# Reading the interface between a minibinder and CysO

The starting design was a 66-residue helical minibinder that laid its second and third helices against CysO, a bacterial sulfur carrier protein. All structures and outcomes here came from computation, and no affinity was measured.

Target sequence: MAKILIPTPLRHFVNGQDAVEIAGATVGECLEKLTTDFGDLRKNLFNDEGKLRSFVNVYLNDEDIRYLDKTATAAGDRDTISIVPSIAGGR

Starting binder: NSSIYEEIEELFKEILEMAKEVEMDDDQKVFFEMLKKAIKHATPEEAEALLKLMEEFLEYLKEKKN

Co-folded model of the target and the binder:
């Protein structure tokens, strides 16, 4: 299972957990299963088009997935996925 | 501890006033609502992280207004 680190502003959606373990083949699948398990979280991560919101930054093992395969980036056991919200995150 | 929550309250009020003058898109509305909900459950340590996000958002809105 991959470990998803939950950022402070979202922890109340996941019963106060700072991490949730999810089984998925990709970062996108892990996030989809997470938001299926915790439905109110989905609206904070994905827009109506099913894309990550502009303020949602996602890292796989400290690498921004924008420099990898985005949500199609492979994920598995021992991987850590970090969700980092930032409105000013771009330069 | 209570001073960090006072700072958050002041920033919240400033963001709310700015929202009357700056049109927020859907992502910005969701970001603001995320912070509003998170504040209700924040410990002092969590409040520090929220304060940084709120300062980011206020600065973002000020730049957008200009």
């Amino acid at each position: 299972m991959a470990k998803i680190l939950i950022p402070t502003p979202l922890r109340h959606f996941v019963n106060g957990q700072d991490a949730v373990e999810i089984a998925g083949a990709t970062v996108g699948e892990c996030l989809e299963k997470l938001t299926t398990d915790f439905g109110d979280l989905r609206k904070n991560l994905f827009n109506d088009e099913g894309k990550l919101r502009s303020f949602v930054n996602v890292y796989l093992n400290d690498e921004d997935i924008r420099y990898l395969d985005k949500t199609a980036t492979a994920a598995g056991d021992r991987d850590t996925i970090s969700i980092v919200p930032s409105i000013a995150g771009g330069r | 501890n209570s001073s960090i929550y006072e700072e958050i309250e002041e920033l919240f009020k400033e963001i709310l006033e700015m929202a009357k003058e700056v049109e927020m898109d859907d992502d910005q509305k969701v970001f603001f609502e995320m912070l509003k909900k998170a504040i209700k459950h924040a410990t002092p340590e969590e409040a520090e992280a929220l304060l940084k996000l709120m300062e980011e958002f206020l600065e973002y809105l000020k730049e957008k207004k200009n």

On binder helix 2, Asp26 and Asp27 formed salt bridges with target Arg53, and Asp27 also hydrogen-bonded to target Ser54. The binder's Val30, Phe31, Met34 and Ala38 covered a nonpolar surface made of CysO's Pro9, Leu10, Phe55, Pro85 and Ile87, while binder His41 met target His12.

Along helix 3, Glu46, Ala49, Leu50 and Leu53 lay over target Thr8 and Pro9. Farther on, binder Glu56, Phe57 and Tyr60 met CysO's tail, from Ser86 to Ala88. Each step below altered the best design so far, called the parent.

## Helix 3 and the target's tail

Step 1, Glu6Arg/Gln28Glu/Tyr60His, was predicted to be helpful and gave a new parent. Binder His60 rested on target Ile87 as the tyrosine had, residue 28 still only grazed that isoleucine, and residue 6 had no lasting contact with CysO. These contacts did not explain the gain.

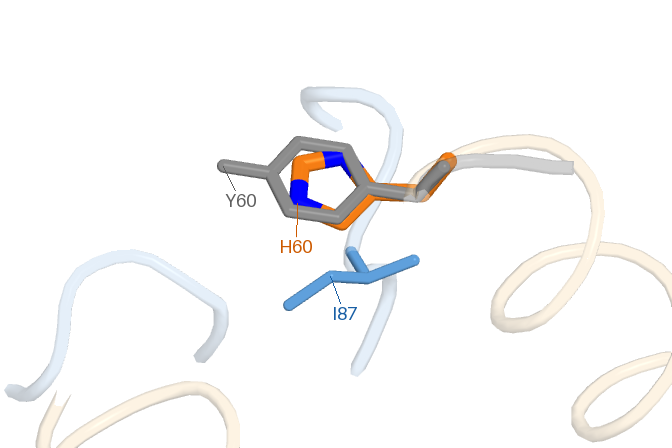
Tyr60His is shown beside target Ile87, with the old side chain gray, the new one orange and the target blue. Throughout, dashed lines are the polar contacts of just the one model drawn; a bond that most other predictions lack is treated as absent in the text.

Step 2 introduced Tyr5Phe/Met24Leu/Glu46Asp/Leu53Tyr, a set predicted to be helpful, and all four were carried forward. Binder Leu53 had reached only target Pro9, whereas tyrosine touched both Pro9 and Pro85. Aromatic rings sit well against prolines, so this bridge was a plausible source of the gain, though it was never tested alone. Binder Asp46 stayed on target Thr8, and positions 5 and 24 had no stable contact with the target.

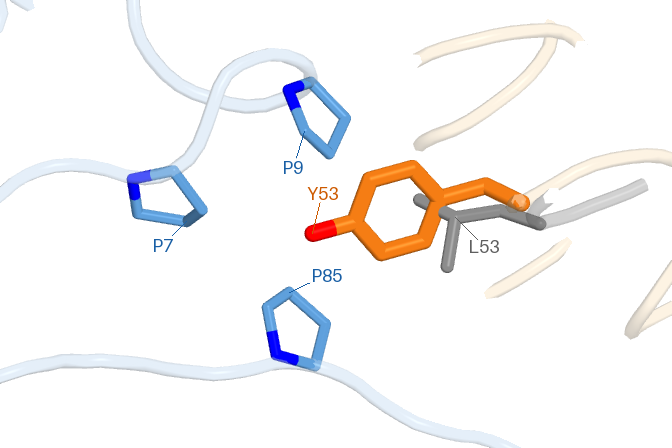
Leu53Tyr is shown with target Pro7, Pro9 and Pro85.

## The nonpolar centre

In step 3, Asp27Gly/Met34Phe/Ala38Tyr/His41Glu was predicted to be very harmful. The variant could not be placed reliably on CysO, so its contacts were unknown. Glycine removed the carboxylate that had held target Arg53 and Ser54, and two new rings may have crowded the area around target Pro9.

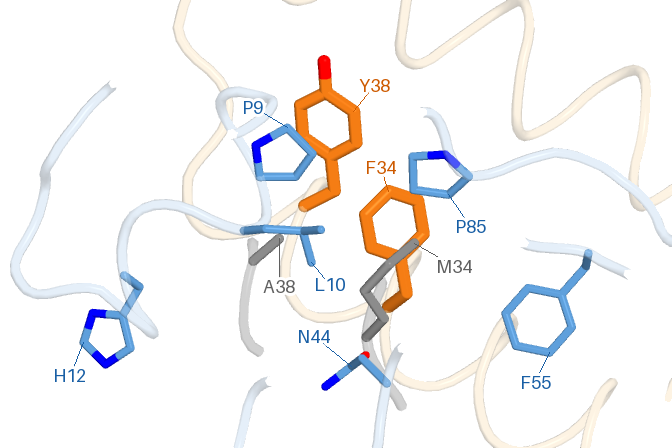
Met34Phe/Ala38Tyr is shown among target Pro9, Leu10, His12, Phe55 and Pro85.

Step 4 restored four starting residues through Phe5Tyr/Glu28Gln/Tyr53Leu/His60Tyr and was predicted to be harmful. Leucine at binder position 53 kept target Pro9 but gave up Pro85, consistent with a useful role for the ring. Binder Leu50 also left target Thr8, and binder Glu56 lost its hydrogen bond to the backbone of target Ile87.

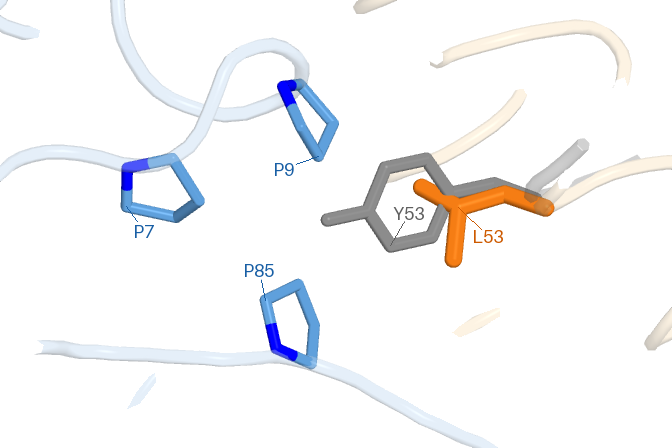
Tyr53Leu appears beside target Pro7, Pro9 and Pro85.

Phe31Met/Tyr53Arg/Phe57Tyr, in step 5, was predicted to be strongly harmful. The binder's new arginine hydrogen-bonded to the backbone of target Pro85 and touched Ser86, but covered neither proline ring. Binder Met31 lacked the phenylalanine's contact with target Ile87, although Tyr57 kept its own. With binder Ala49 and Leu50 also losing their contacts, the likely cost was a broad loss of nonpolar packing.

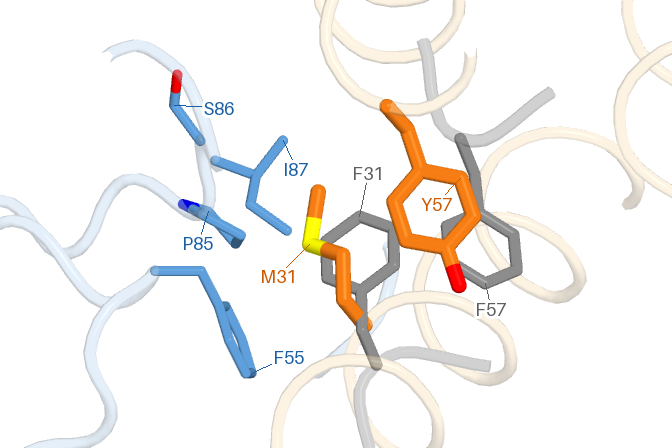
Phe31Met/Phe57Tyr is drawn with target Phe55, Pro85, Ser86 and Ile87.

## The polar contacts on either side

Step 6 tried Asp27Thr/Phe31Tyr/Ala38Leu, which was predicted to be very harmful. Threonine made none of the aspartate's hydrogen bonds, and both salt bridges to target Arg53 disappeared. Binder Tyr31 traded target Pro85 for Ser86. The larger Leu38 reached target Phe13, while binder Met34 moved from target Pro9 and Leu10 to Asn44 and Phe55, suggesting that helix 2 had shifted.

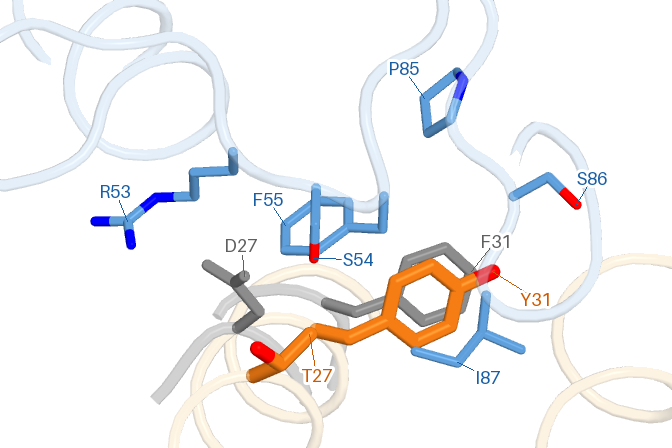
Asp27Thr/Phe31Tyr is shown with target Arg53, Ser54, Phe55 and Pro85 through Ile87.

For step 7, Val30Arg/Ala38Asp/Glu56Arg/Phe57Asn, the predicted effect was severely harmful, and no dependable bound arrangement emerged. In the parent, Val30 had lain against target Arg53 and Phe55, and Ala38 against target Pro9, so charges probably suited neither site. The set also removed binder Glu56, which had hydrogen-bonded to target Ser86 and the backbone of Ile87 and Ala88.

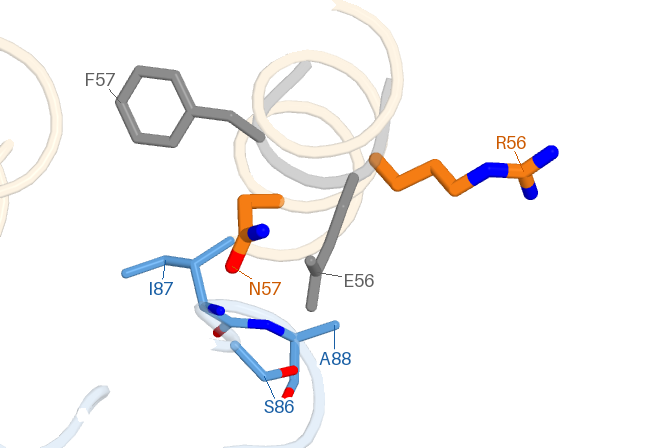
Glu56Arg/Phe57Asn is overlaid on the parent's pose beside target Ser86, Ile87 and Ala88.

Step 8, Asp27Gln/Val30Asn/Ala49Leu/Glu56Gly, was predicted to be highly harmful and left the binder's placement uncertain. Two carboxylates went at once, one from beside target Arg53 and one from the target's tail. Glutamine cannot form a salt bridge and glycine has no side chain, so both helices may have lost an anchor.

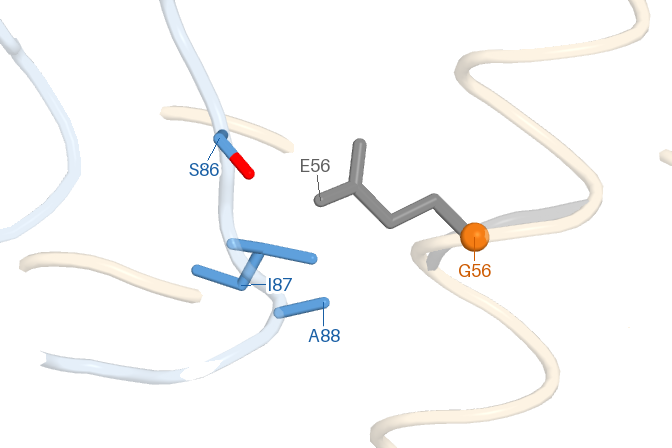
Glu56Gly is laid onto the parent's pose near target Ser86, Ile87 and Ala88.

Asp27Leu/Glu28Val/Tyr53Leu/Glu56Tyr followed in step 9 and was predicted to be very harmful. With no trustworthy model of the complex, only the parent's contacts offered clues. The same two acids were gone, along with the ring spanning the target's prolines, and more hydrophobic side chains at the acids' positions apparently did not compensate.

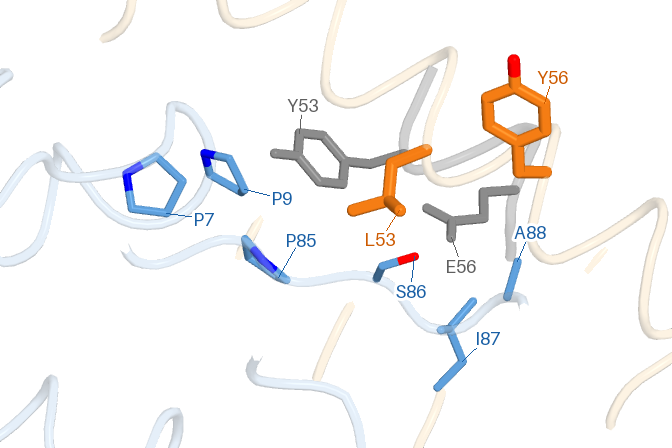
Tyr53Leu/Glu56Tyr is superimposed on the parent's pose with target Pro7, Pro9 and Pro85 through Ala88.

Step 10, Asp26Tyr/Asp27Glu/Phe31Tyr, was predicted to be harmless but no improvement, so the parent stayed. Binder Glu27 preserved the salt bridge to target Arg53 and the hydrogen bonds to Ser54, and binder Tyr31 kept the phenylalanine's partners. The salt bridge from position 26 was lost, as were binder Glu56's bonds to the target backbone. Of the two neighbouring acids, the one at 26 therefore looked dispensable.

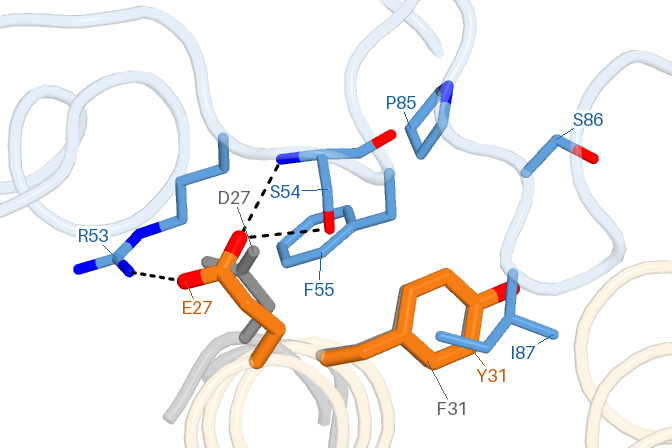
Asp27Glu/Phe31Tyr appears with target Arg53, Ser54, Phe55 and Pro85 through Ile87.

In step 11, Glu28Gln/Asp46Glu/Tyr53Phe/Glu56Asp was predicted to be strongly harmful. Binder Phe53 still touched target Pro9 and Pro85, and positions 28 and 46 kept their contacts. Asp56, however, lost the hydrogen bonds to CysO's tail and merely brushed its Ile87. Aspartate has glutamate's charge but is one methylene shorter, which suggested that reach mattered here.

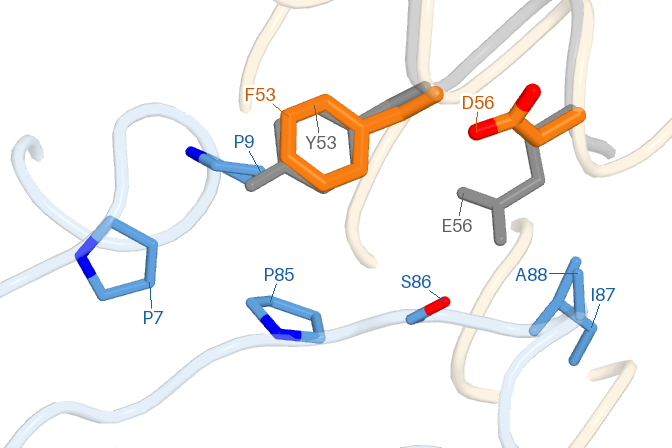
Tyr53Phe/Glu56Asp is drawn beside target Pro7, Pro9 and Pro85 through Ala88.

Step 12 combined Asp26Glu/Ala38Gly/Glu56Arg/Glu63Arg, with a harmful predicted effect. Binder Arg56 made no hydrogen bonds to the tail, perhaps because arginine cannot accept them as glutamate does. Binder Glu26 kept its salt bridge to target Arg53 but approached the like-charged target Asp48. Gly38 scarcely reached target Pro9, and binder position 63 still had no persistent partner.

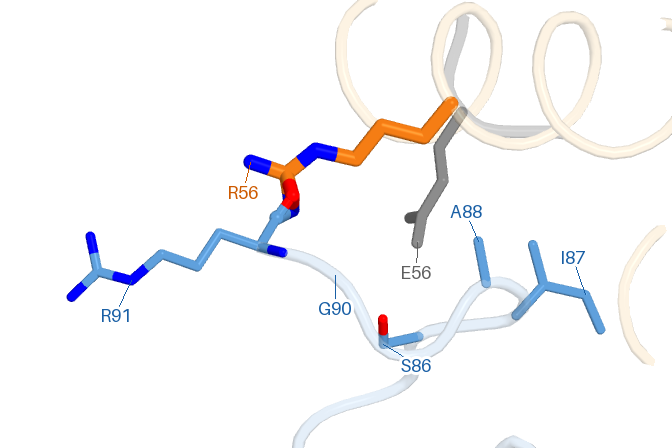
Glu56Arg is shown with target Ser86, Ile87, Ala88, Gly90 and Arg91.

The substitutions of step 13, Asp27Asn/Met34Phe/Glu56Tyr/Phe57Met, were predicted to be severely harmful and yielded no reliable binding geometry. Asparagine kept aspartate's shape without the charge that had paired with target Arg53. Tyrosine was unlikely to reproduce glutamate's hold on the tail, and a rigid ring at binder position 34 may have fitted poorly against target Pro9 and Leu10.

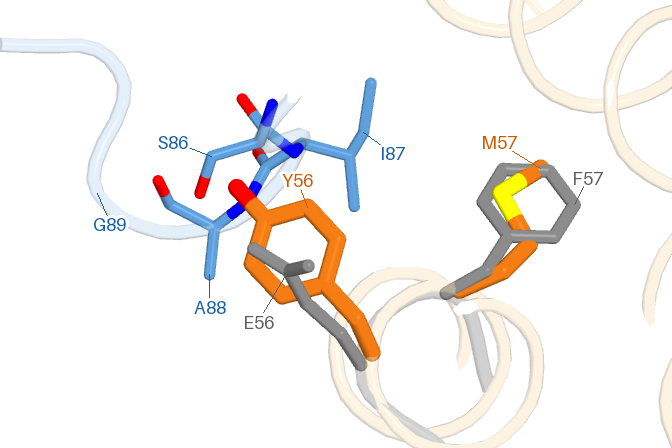
Glu56Tyr/Phe57Met is overlaid on the parent's pose near target Ser86 through Gly89.

## Packing along the two helices

Step 14, Ala38Leu/His41Ile/Tyr53His, was predicted to be very harmful. The smaller, more polar His53 left target Pro9 and only skimmed Pro85 and Ser86. Binder Leu38 and Ile41 now touched target Thr8, while binder Ala49 and Leu50 lost their contacts. The new helix 2 side chains may have displaced helix 3 from that patch.

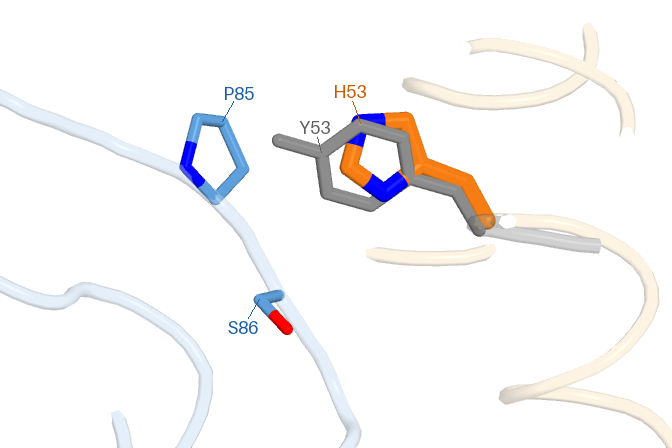
Tyr53His is shown near target Pro85 and Ser86, with the parent laid onto the variant's pose.

In step 15 came Asp27Met/Phe31Tyr/Leu50Ala, predicted to be highly harmful. Binder Met27 lay against target Phe55 and Ile87, but the polar links to target Arg53 and Ser54 vanished. Binder Ala50 fell short of target Thr8 and Pro9, and Glu56 let go of target Ser86. Binder Tyr31 retained the old partners and had been tolerated in step 10, making it the least likely cause.

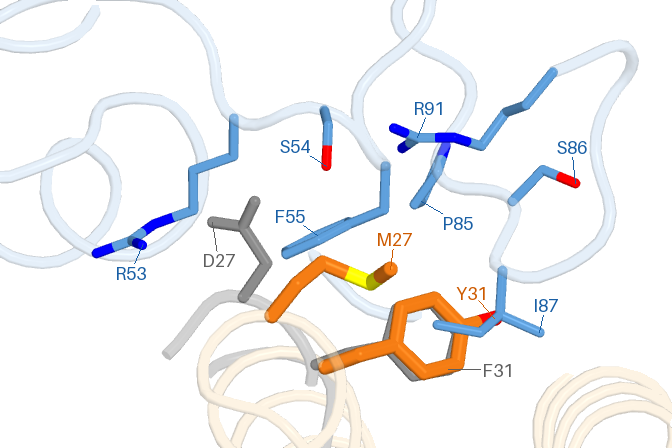
Asp27Met/Phe31Tyr appears with target Arg53 through Phe55 and Pro85 through Ile87.

Glu28Met/Phe31Leu/Phe57Tyr, step 16, was predicted to be strongly harmful. Binder Leu31 held target Phe55 and Ile87 but missed Pro85, while binder Met28 and Tyr57 both rested on Ile87. Binder Val30 and Met34 also picked up target Asn44. Together with step 5, this hinted that position 31 needed a ring to span its patch, although both steps shared Phe57Tyr, which could equally have contributed.

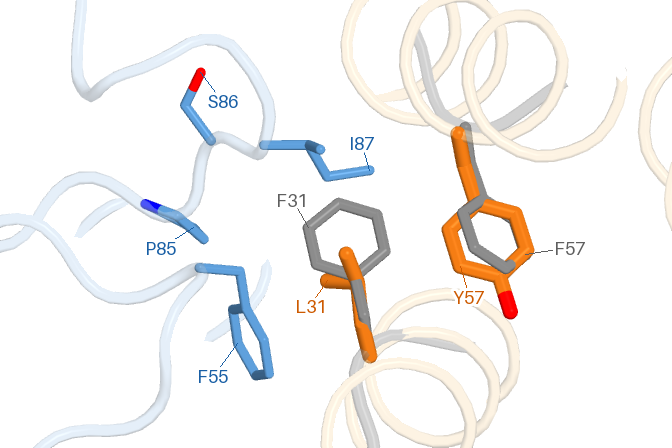
Phe31Leu/Phe57Tyr is drawn with target Phe55, Pro85, Ser86 and Ile87.

Step 17 made Val30Trp/His41Ser/Leu50Trp/His60Ile and was predicted to be very harmful. The complex could not be modelled with confidence. Tryptophan may have been too bulky both where valine had met target Arg53 and Phe55 and where leucine had met target Thr8 and Pro9.

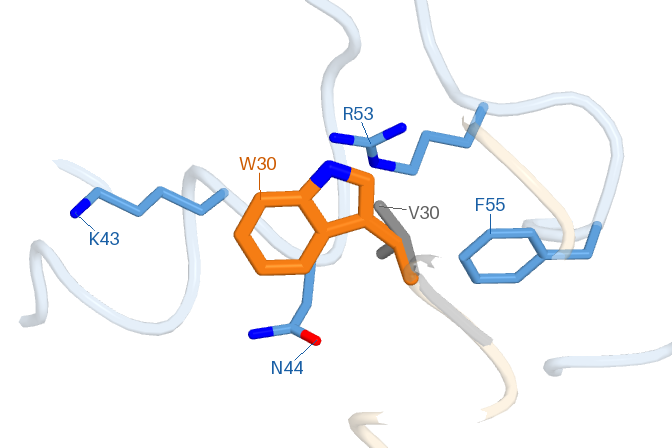
Val30Trp is shown among target Lys43, Asn44, Arg53 and Phe55.

Step 18, Asp46Ser/Glu56Gln/Phe57Met, was predicted to be harmless, roughly matching the parent without replacing it. Binder Ser46 and Met57 only grazed target Thr8 and Ile87, respectively, and binder Leu50 left Thr8, so those contacts seemed to matter little. Binder Gln56 kept a hydrogen bond to the backbone of target Ile87, suggesting that length and an accepting oxygen counted for more than charge.

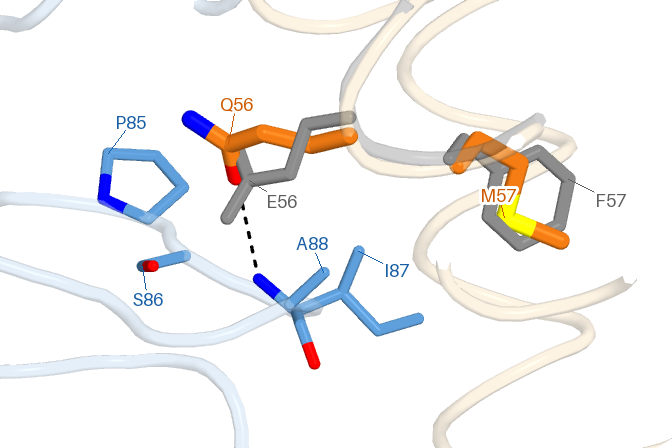
Glu56Gln/Phe57Met appears beside target Pro85, Ser86, Ile87 and Ala88.

## The whole interface

The best design was the one from step 2, carrying Tyr5Phe/Glu6Arg/Met24Leu/Gln28Glu/Glu46Asp/Leu53Tyr/Tyr60His. It was predicted to be far better than the start, and its interface was modelled with confidence.

Final binder: NSSIFREIEELFKEILEMAKEVELDDDEKVFFEMLKKAIKHATPEDAEALLKYMEEFLEHLKEKKN

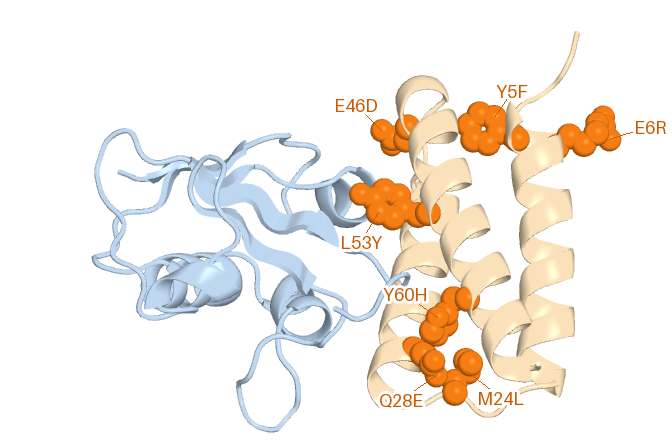
The final complex is shown with CysO pale blue, the binder pale orange and side chains that differ from the start as orange spheres.

Because substitutions always came in groups, the preferences at single positions remain inferences. The predictions favored two polar anchors on the binder. One was aspartate or glutamate at 27, facing target Arg53 and Ser54. The other was glutamate or glutamine at 56, long enough to accept a hydrogen bond from CysO's tail.

Between the anchors, they favored phenylalanine or tyrosine at binder position 31, over target Phe55, Pro85 and Ile87, and tyrosine at 53, across target Pro9 and Pro85. The binder's Val30, Met34, Ala38 and Leu50 completed the nonpolar surface, while positions 26 and 46 tolerated change and 57 accepted methionine. The predictions argued against removing the charge at 27, placing short, aromatic or positive residues at 56, giving up the rings at 31 and 53, and adding bulk or charge at 30, 34, 38 or 50.